Substitutions in a minibinder against a FAS1 domain-containing protein

The target is a FAS1 domain-containing protein from unclassified Elusimicrobiota, possibly a single domain of a longer chain.

Target sequence: MQKSDYSLFAMAVRQGGLETVTGGTGPVTIFAPDNEAFEKLDSADRKRLFASKRWLARVVSYHMVAGYLSIGKIMELRRLETLEGGKLDVYPCDGISVNKAMVIEADIECRNGLVHGIDSVLFP

The starting design, a helical minibinder of 91 residues: ASRPERELAAVEELKGELQAILNMPGVEEQERAFMKKLAERRGDFVGLLGEEAVREVERLAREKSPLVGEVRLFAYLRIFELELEEEIARQ

In silico complex, binder last:
């Protein structure tokens, strides 16, 4: 995975104040929208997302699940509880989907967990 | 039907076959069925996506897991599908 492919989400993590989660000791699995997924947001949603640090932190944490969850494991679990507290539904629709987002890259290893790339931003 | 319309139909057929595999009970069965389907339909995937793309799918399926390979295959098919839809819209 090139860092530039997910640079907007990485920026959102920092601006939402969640970089300590990604640098912490517990394993974390992250569903990261690629940069193209951010470009799909209409201008109103994009503006609203970055206008409130509280909302941004909530949205970013909705992309994070505690544990080391491979793509195979999330297909077995089918429903995941996020750090935000809401749920993600995993099912075979147009490939493997997490809510309405297609998984486009899977099992990207990082220091304390995994990243799965997705084609749209998740909103609680 | 024009060439891009025929190719779009082929993409839809292959996606349906792959989707049926993802609907099977159990990840181990899904993985075995995917590897079999990939081998059986290799020529069709190459015809649509090119040899390099299919080799990358096969590499990921072996080096990481068949499901990781399948994720990449769906992503390539999605990109090609969008290109075909754009081509059809210009006609």
């Amino acid at each position: 995975m090139q860092k530039s492919d997910y640079s907007l989400f990485a920026m959102a993590v920092r601006q939402g104040g969640l970089e300590t989660v990604t640098g912490g000791t517990g394993p974390v699995t992250i569903f990261a929208p690629d940069n193209e997924a951010f470009e799909k947001l209409d201008s109103a949603d994009r503006k609203r997302l970055f206008a409130s640090k509280r909302w941004l932190a909530r949205v970013v944490s909705y992309h994070m699940v505690a544990g080391y969850l491979s793509i195979g494991k999330i297909m077995e679990l089918r429903r995941l509880e996020t750090l935000e507290g809401g749920k993600l539904d995993v099912y075979p629709c147009d490939g493997i989907s997490v809510n309405k987002a297609m998984v486009i890259e899977a099992d990207i290893e990082c220091r304390n967990g995994l990243v799965h790339g997705i084609d749209s931003v998740l909103f609680p | 039907a024009s060439r891009p319309e025929r190719e779009l139909a082929a993409v839809e057929e292959l996606k349906g076959e792959l989707q049926a595999i993802l609907n099977m009970p159990g990840v181990e069965e899904q993985e075995r069925a995917f590897m079999k389907k990939l081998a059986e339909r290799r020529g069709d995937f190459v015809g649509l996506l090119g040899e390099e793309a299919v080799r990358e799918v096969e590499r990921l399926a072996r080096e990481k897991s068949p499901l990781v390979g399948e994720v990449r295959l769906f992503a390539y098919l999605r990109i090609f599908e969008l290109e075909l839809e754009e081509e059809i819209a210009r006609q």

The site combines nonpolar target residues, including I71, M75, P92, I96, M102 and I104, with acidic ones such as E76, D94, E105 and D107. The binder's first helix lies against the target's P92 to I96 stretch, and its second meets the target helix bearing G72 and E76. Its third reaches target D107, while its fourth runs along M102 to D107 and also touches D94 and G95.

None of these binders has been made or tested, so all structures and binding effects are predictions. Each round makes one substitution in the parent, the best design so far.

In round 1, N23H improves predicted binding. On the first helix, the asparagine only grazes target P92, whereas the histidine rests against it. A flat ring is a good partner for proline, which may explain the gain, even though binder Q19 loses its packing against P92 and binder R78 its salt bridge to target D119. This variant becomes the parent.

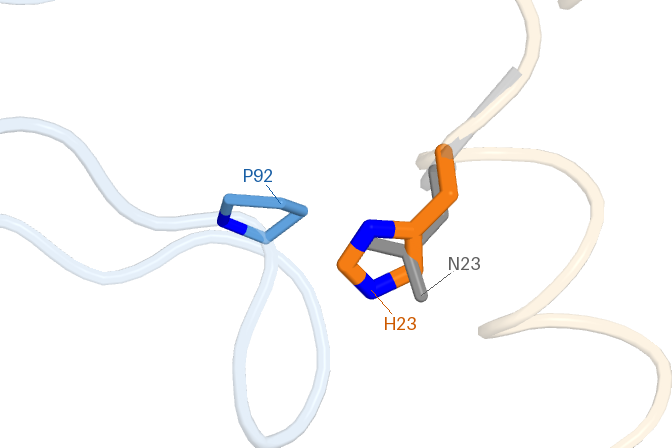
N23H beside target P92, with the old side chain in gray, the new one in orange and target residues in blue. Throughout, dashed lines are the polar contacts of just the one model drawn; only those that persist from model to model count as bonds in the text.

For the A75R variant in round 2, the predicted affinity improves greatly. Both residues touch target I104 from the fourth helix, and binder R78 now sits near the like-charged target K40, so the contacts alone do not explain the gain. Plausibly, arginine's long stem covers I104 better while its positive tip suits the acidic surroundings. R75 joins H23 in the parent.

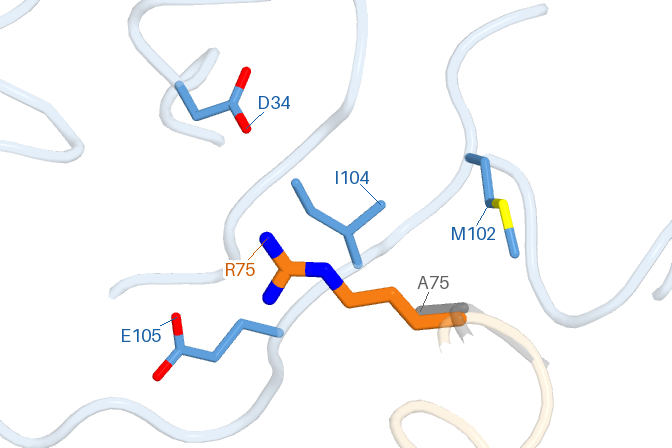
A75R with target D34, M102, I104 and E105.

After L22I in round 3, the computed affinity is much lower. Leucine on the first helix lies against target G95 and I96, while isoleucine keeps G95 but trades I96 for P92. The two are equal in size and similarly nonpolar, so shape is the likely cause: isoleucine branches closer to the backbone. L22 stays.

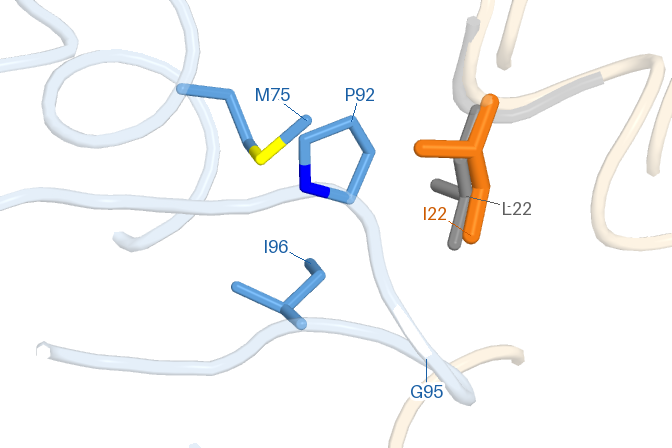
L22I with target M75, P92, G95 and I96.

In round 4, R78A weakens predicted binding. In the current parent's model, this fourth-helix arginine leans on target M102 and again forms a salt bridge with D119. Alanine escapes the nearby positive charge of target K40, but it loses the bridge and hardly reaches M102. The losses seem to outweigh the relief, and arginine is retained.

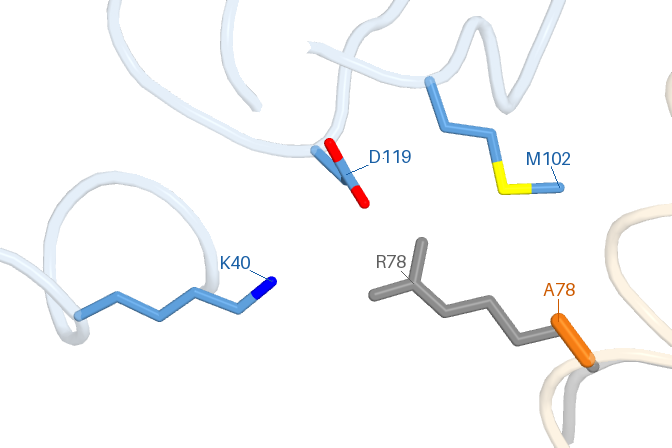
R78A with target K40, M102 and D119.

For the L67Y variant in round 5, the modelled affinity declines sharply. Leucine on the fourth helix touches target I71. With tyrosine, the binder adopts a different pose, in which the new residue contacts target G26, P27 and A66 and hydrogen-bonds to the backbone of G26 and P27. The larger ring may not fit the original arrangement, and the parent is unchanged.

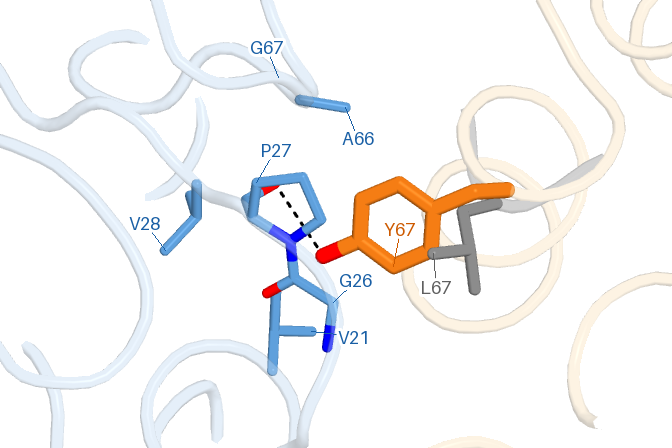
L67Y, with the old binder laid onto the new pose, near target G26, P27 and A66.

After L22F in round 6, the expected affinity is lower. Phenylalanine keeps target I96 and adds M75 and P92, but leaves G95. Its binder neighbours also change: H23 comes off P92, Q19 loses its hydrogen bond to the target's D94 backbone, and farther away binder E81 approaches the like-charged D94. The ring probably crowds this patch, so its new contacts come at a price. Leucine remains.

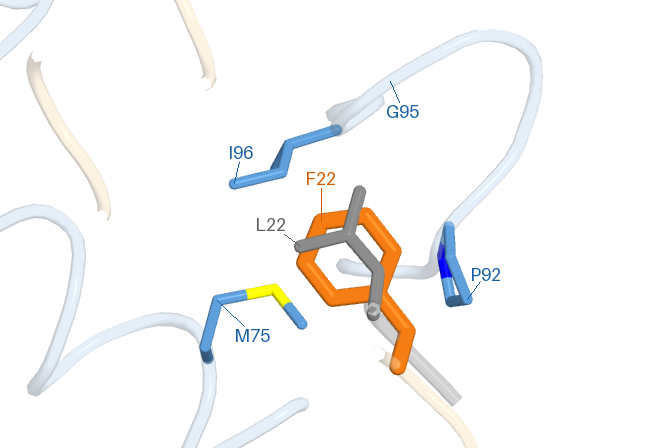
L22F with target M75, P92, G95 and I96.

In round 7, Q30Y weakens computed binding. The second-helix glutamine just brushes target M75, while tyrosine settles against it and hydrogen-bonds to the target's own R78. However, binder L22 loses target I96 and binder H23 loses target P92. A local gain appears to disturb the seating of the first helix, and the substitution is dropped.

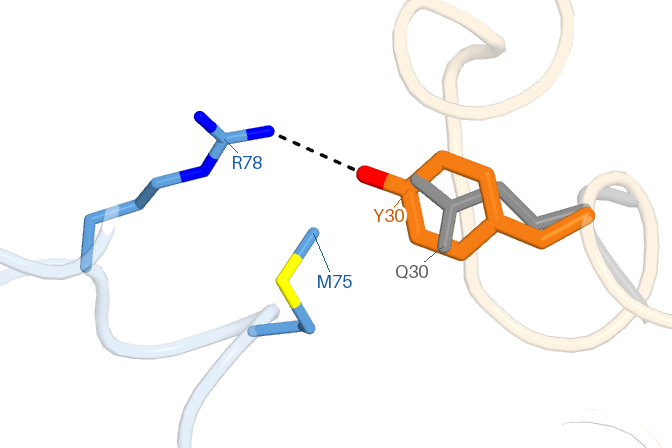
Q30Y with target M75 and R78.

For the V27E variant in round 8, the predicted affinity declines. Valine on the second helix fits against target G72 and E76, whereas glutamate keeps only a faint contact with G72. Losing that compact nonpolar fit while adding negative charge near an acidic residue is the likely cost. The parent keeps V27.

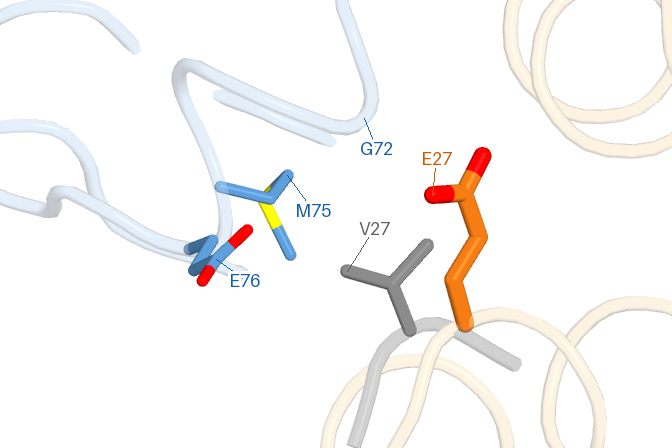
V27E with target G72, M75 and E76.

After L67K in round 9, the modelled affinity is far lower. Lysine preserves the contact with target I71 and also reaches I96, which binder L22 now loses. Placing a charge among nonpolar side chains is probably costly, because it must shed water without gaining a partner. Together with the tyrosine result, this suggests a preference for a medium-sized nonpolar residue, and L67 stays.

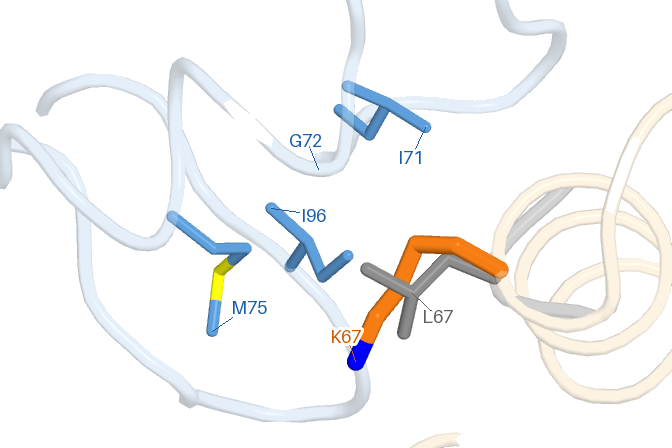
L67K with target I71, G72, M75 and I96.

In round 10, L22M weakens predicted binding. Methionine retains target G95 and I96 and adds P92, so its own contacts do not explain the decline. The cost of ordering a flexible side chain may contribute, as may binder E81 again approaching the negative target D94. The substitution is not kept.

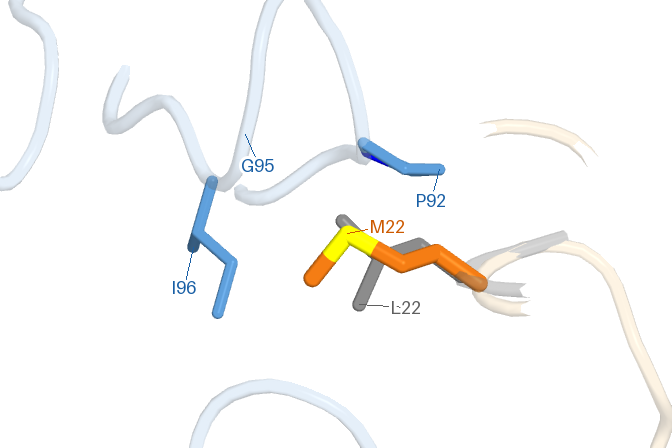
L22M with target P92, G95 and I96.

For the V27D variant in round 11, the computed affinity declines steeply. Aspartate gives up valine's packing against target G72 and E76 and puts its negative charge close to E76. Target I96 also switches from touching binder L22 to touching binder L67. Both acids fare worse here, consistent with lost packing and charge repulsion, so valine remains.

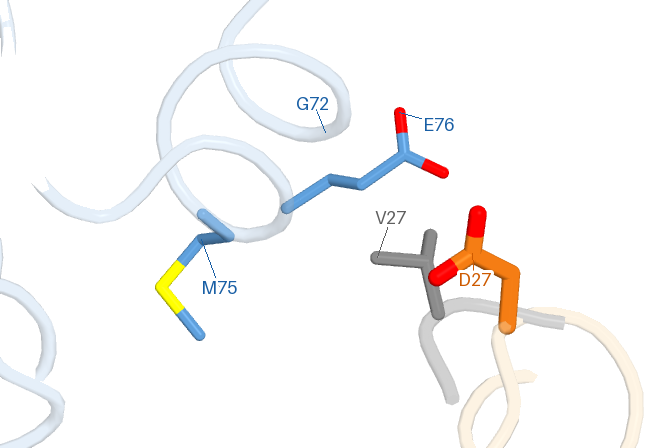
V27D with target G72, M75 and E76.

After L22S in round 12, the expected affinity is much lower. The small, polar serine touches target P92 but neither G95 nor I96. Binder Q19 loses its contact with target C93 and its hydrogen bond to the G95 backbone, and binder H23 leaves P92. Leucine, which is retained, seems to have the size and shape to seat this whole part of the helix.

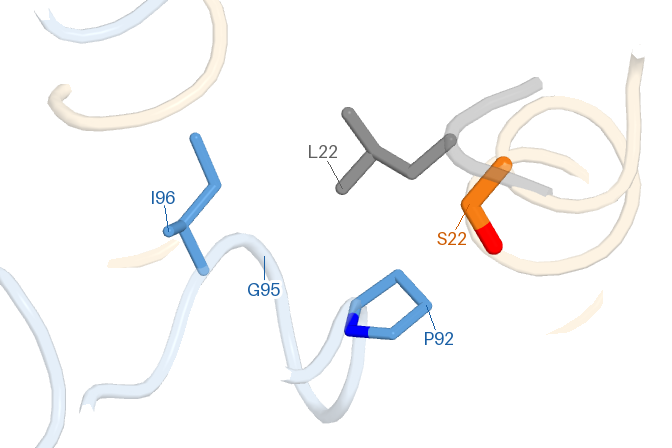
L22S with target P92, G95 and I96.

In round 13, R75H greatly weakens predicted binding. Histidine still touches target I104, while binder L67 loses target I71 and binder H23 gains a hydrogen bond to the target's P92 backbone. Since alanine, histidine and arginine all contact I104, that contact alone cannot explain the preference. Arginine's reach and charge may, as histidine is shorter and mostly neutral. R75 stays.

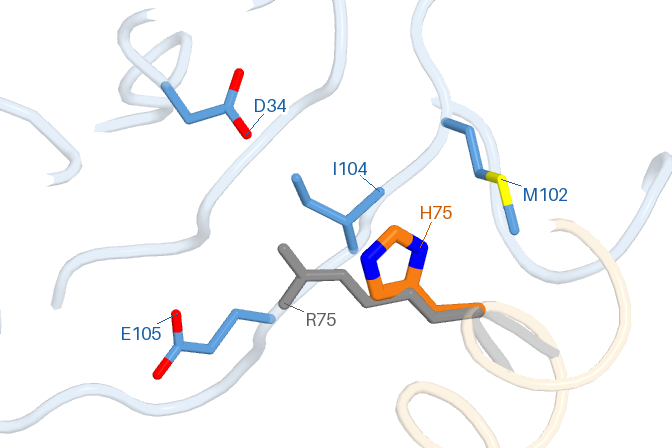
R75H with target D34, M102, I104 and E105.

For the E70F variant in round 14, the modelled affinity improves. The fourth-helix glutamate has no lasting target contact, but phenylalanine lies on target G95, whose lack of a side chain leaves the backbone open to a ring. Binder Q19 also gains packing against G95, and binder F74 against target M102.

These gains, perhaps helped by removing a negative charge near an acidic loop, apparently outweigh the loss of binder K15's salt bridge to target D94 and binder L67's contact with target I71. The parent now carries H23, F70 and R75.

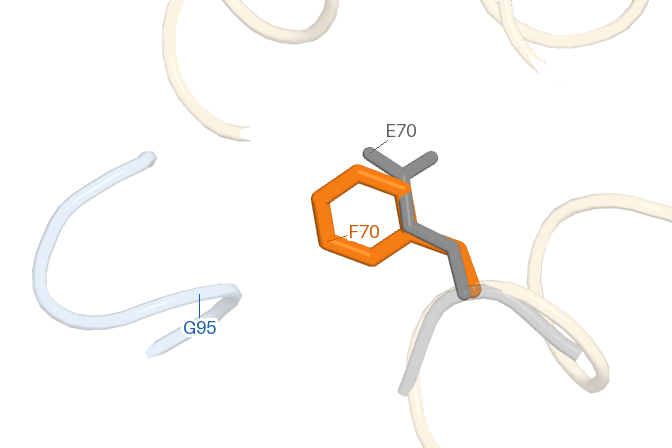
E70F with target G95.

After R78K in round 15, the predicted affinity is about the same. In this parent, the binder's arginine contacts only target M102. Lysine keeps that contact and adds a salt bridge to target D94, with no clear benefit. Given the earlier decline with alanine, a long, positive side chain that reaches M102 appears sufficient. The parent keeps arginine.

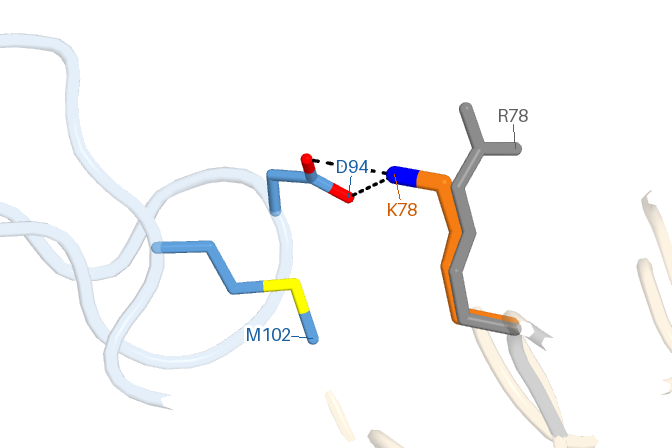
R78K with target D94 and M102.

In round 16, Q19Y weakens computed binding. From the first helix, glutamine hydrogen-bonds to the target backbone at P92, D94 and G95 and touches C93 and G95. Tyrosine rests against P92 and C93 but makes none of those bonds. An amide can both donate and accept hydrogen bonds, which probably suits this exposed backbone better than a bulky ring does. Q19 is retained.

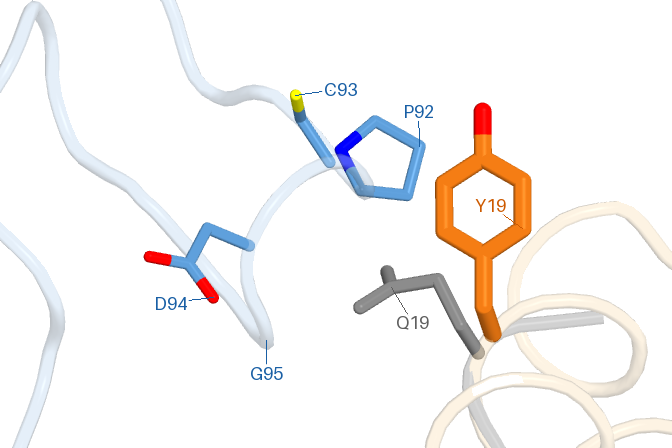
Q19Y with target P92, C93, D94 and G95.

For the V71G variant in round 17, the expected affinity declines sharply. Valine on the fourth helix nestles against target V103, I104, E105 and A106, and glycine holds none of these contacts. Binder L22 also loses target I96, and binder V27 loses target M75. Glycine likely leaves a hollow in the interface and may loosen the helix too. Valine stays.

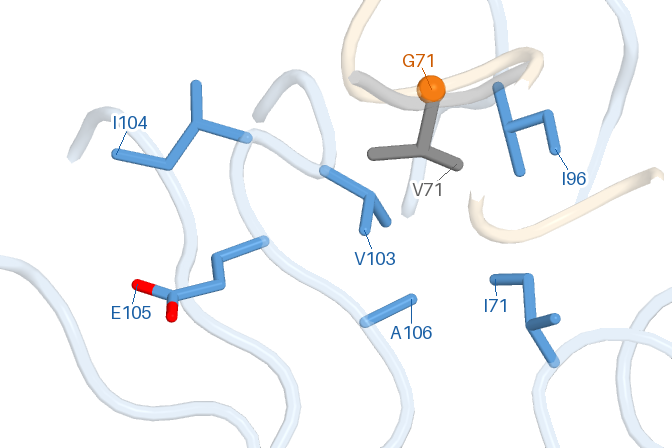
V71G with target I71, I96 and V103 through A106.

After H23I in round 18, the modelled affinity is essentially the same. Isoleucine gives up histidine's contact with target P92 and finds no stable replacement. This qualifies the reading of round 1: touching P92 is evidently dispensable in this parent, and the contacts do not fully explain histidine's advantage over asparagine. H23 is kept.

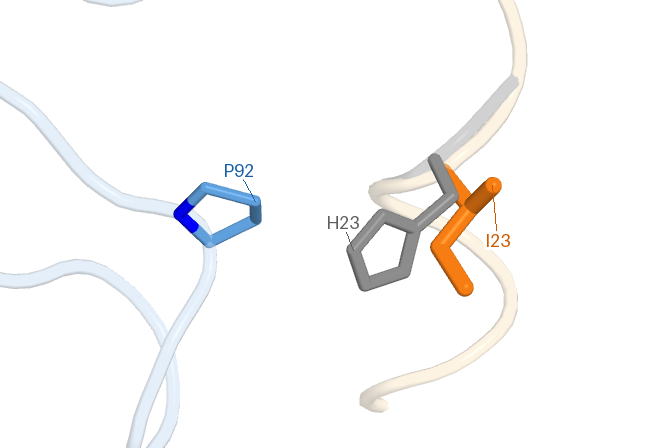
H23I with target P92.

In round 19, A1P has no appreciable effect on predicted binding. The position lies in a loop at the binder's amino terminus, where neither residue makes a persistent target contact, so a neutral result is unsurprising. The parent is unchanged.

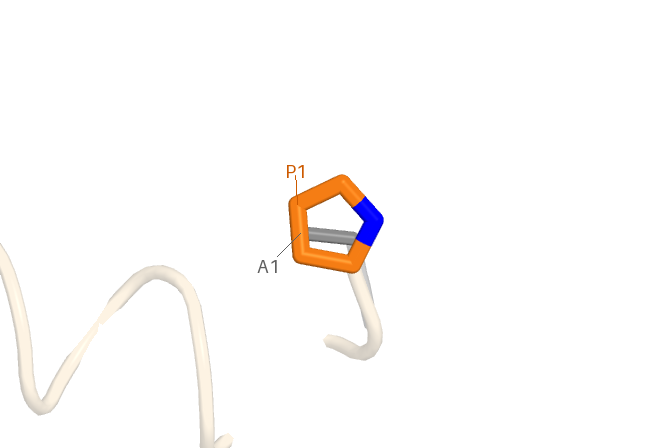
A1P, with no target residue close enough to be drawn.

The best design therefore carries N23H, E70F and A75R. It is predicted to bind far better than the starting design, and its interface is modelled with confidence.

Final sequence: ASRPERELAAVEELKGELQAILHMPGVEEQERAFMKKLAERRGDFVGLLGEEAVREVERLAREKSPLVGFVRLFRYLRIFELELEEEIARQ

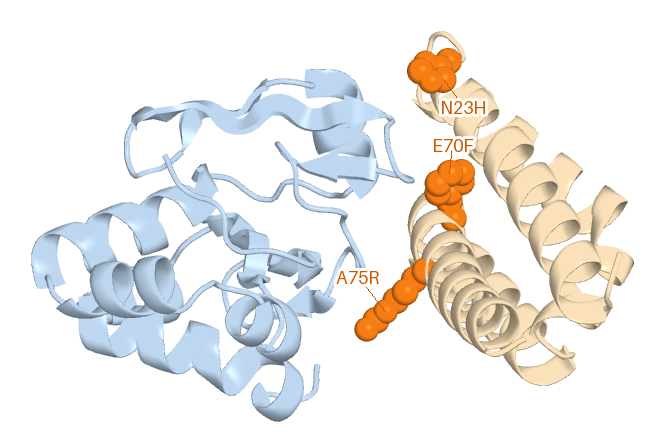
The whole final complex, with the target in pale blue, the binder in pale orange and the side chains that differ from the start as orange spheres.

The predictions favor a binder that covers the target's nonpolar patches with closely fitted side chains. Binder V71 lies along target V103 to A106, binder L22 meets target M75, P92 and I96, and binder V27 and L67 rest on the target helix around M75. At the target's P92 to G95 stretch, they favor an amide at binder position 19 for backbone hydrogen bonds and an aromatic ring at 70 over G95. Binder K64, V68 and F74 also contact the target, but their preferences are unexplored.

Arginine is favored at binder position 75, beside target I104, and either arginine or lysine at 78, beside target M102. Position 23 does better with histidine than asparagine and also tolerates isoleucine. The predictions disfavor acids at binder position 27, tyrosine or lysine at 67, tyrosine at 19 or 30, alanine or histidine at 75, stripping back the side chain at 71 or 78, and every replacement tried for L22. Above all, they favor keeping the first helix well seated and matching the target's shape over simply adding contacts.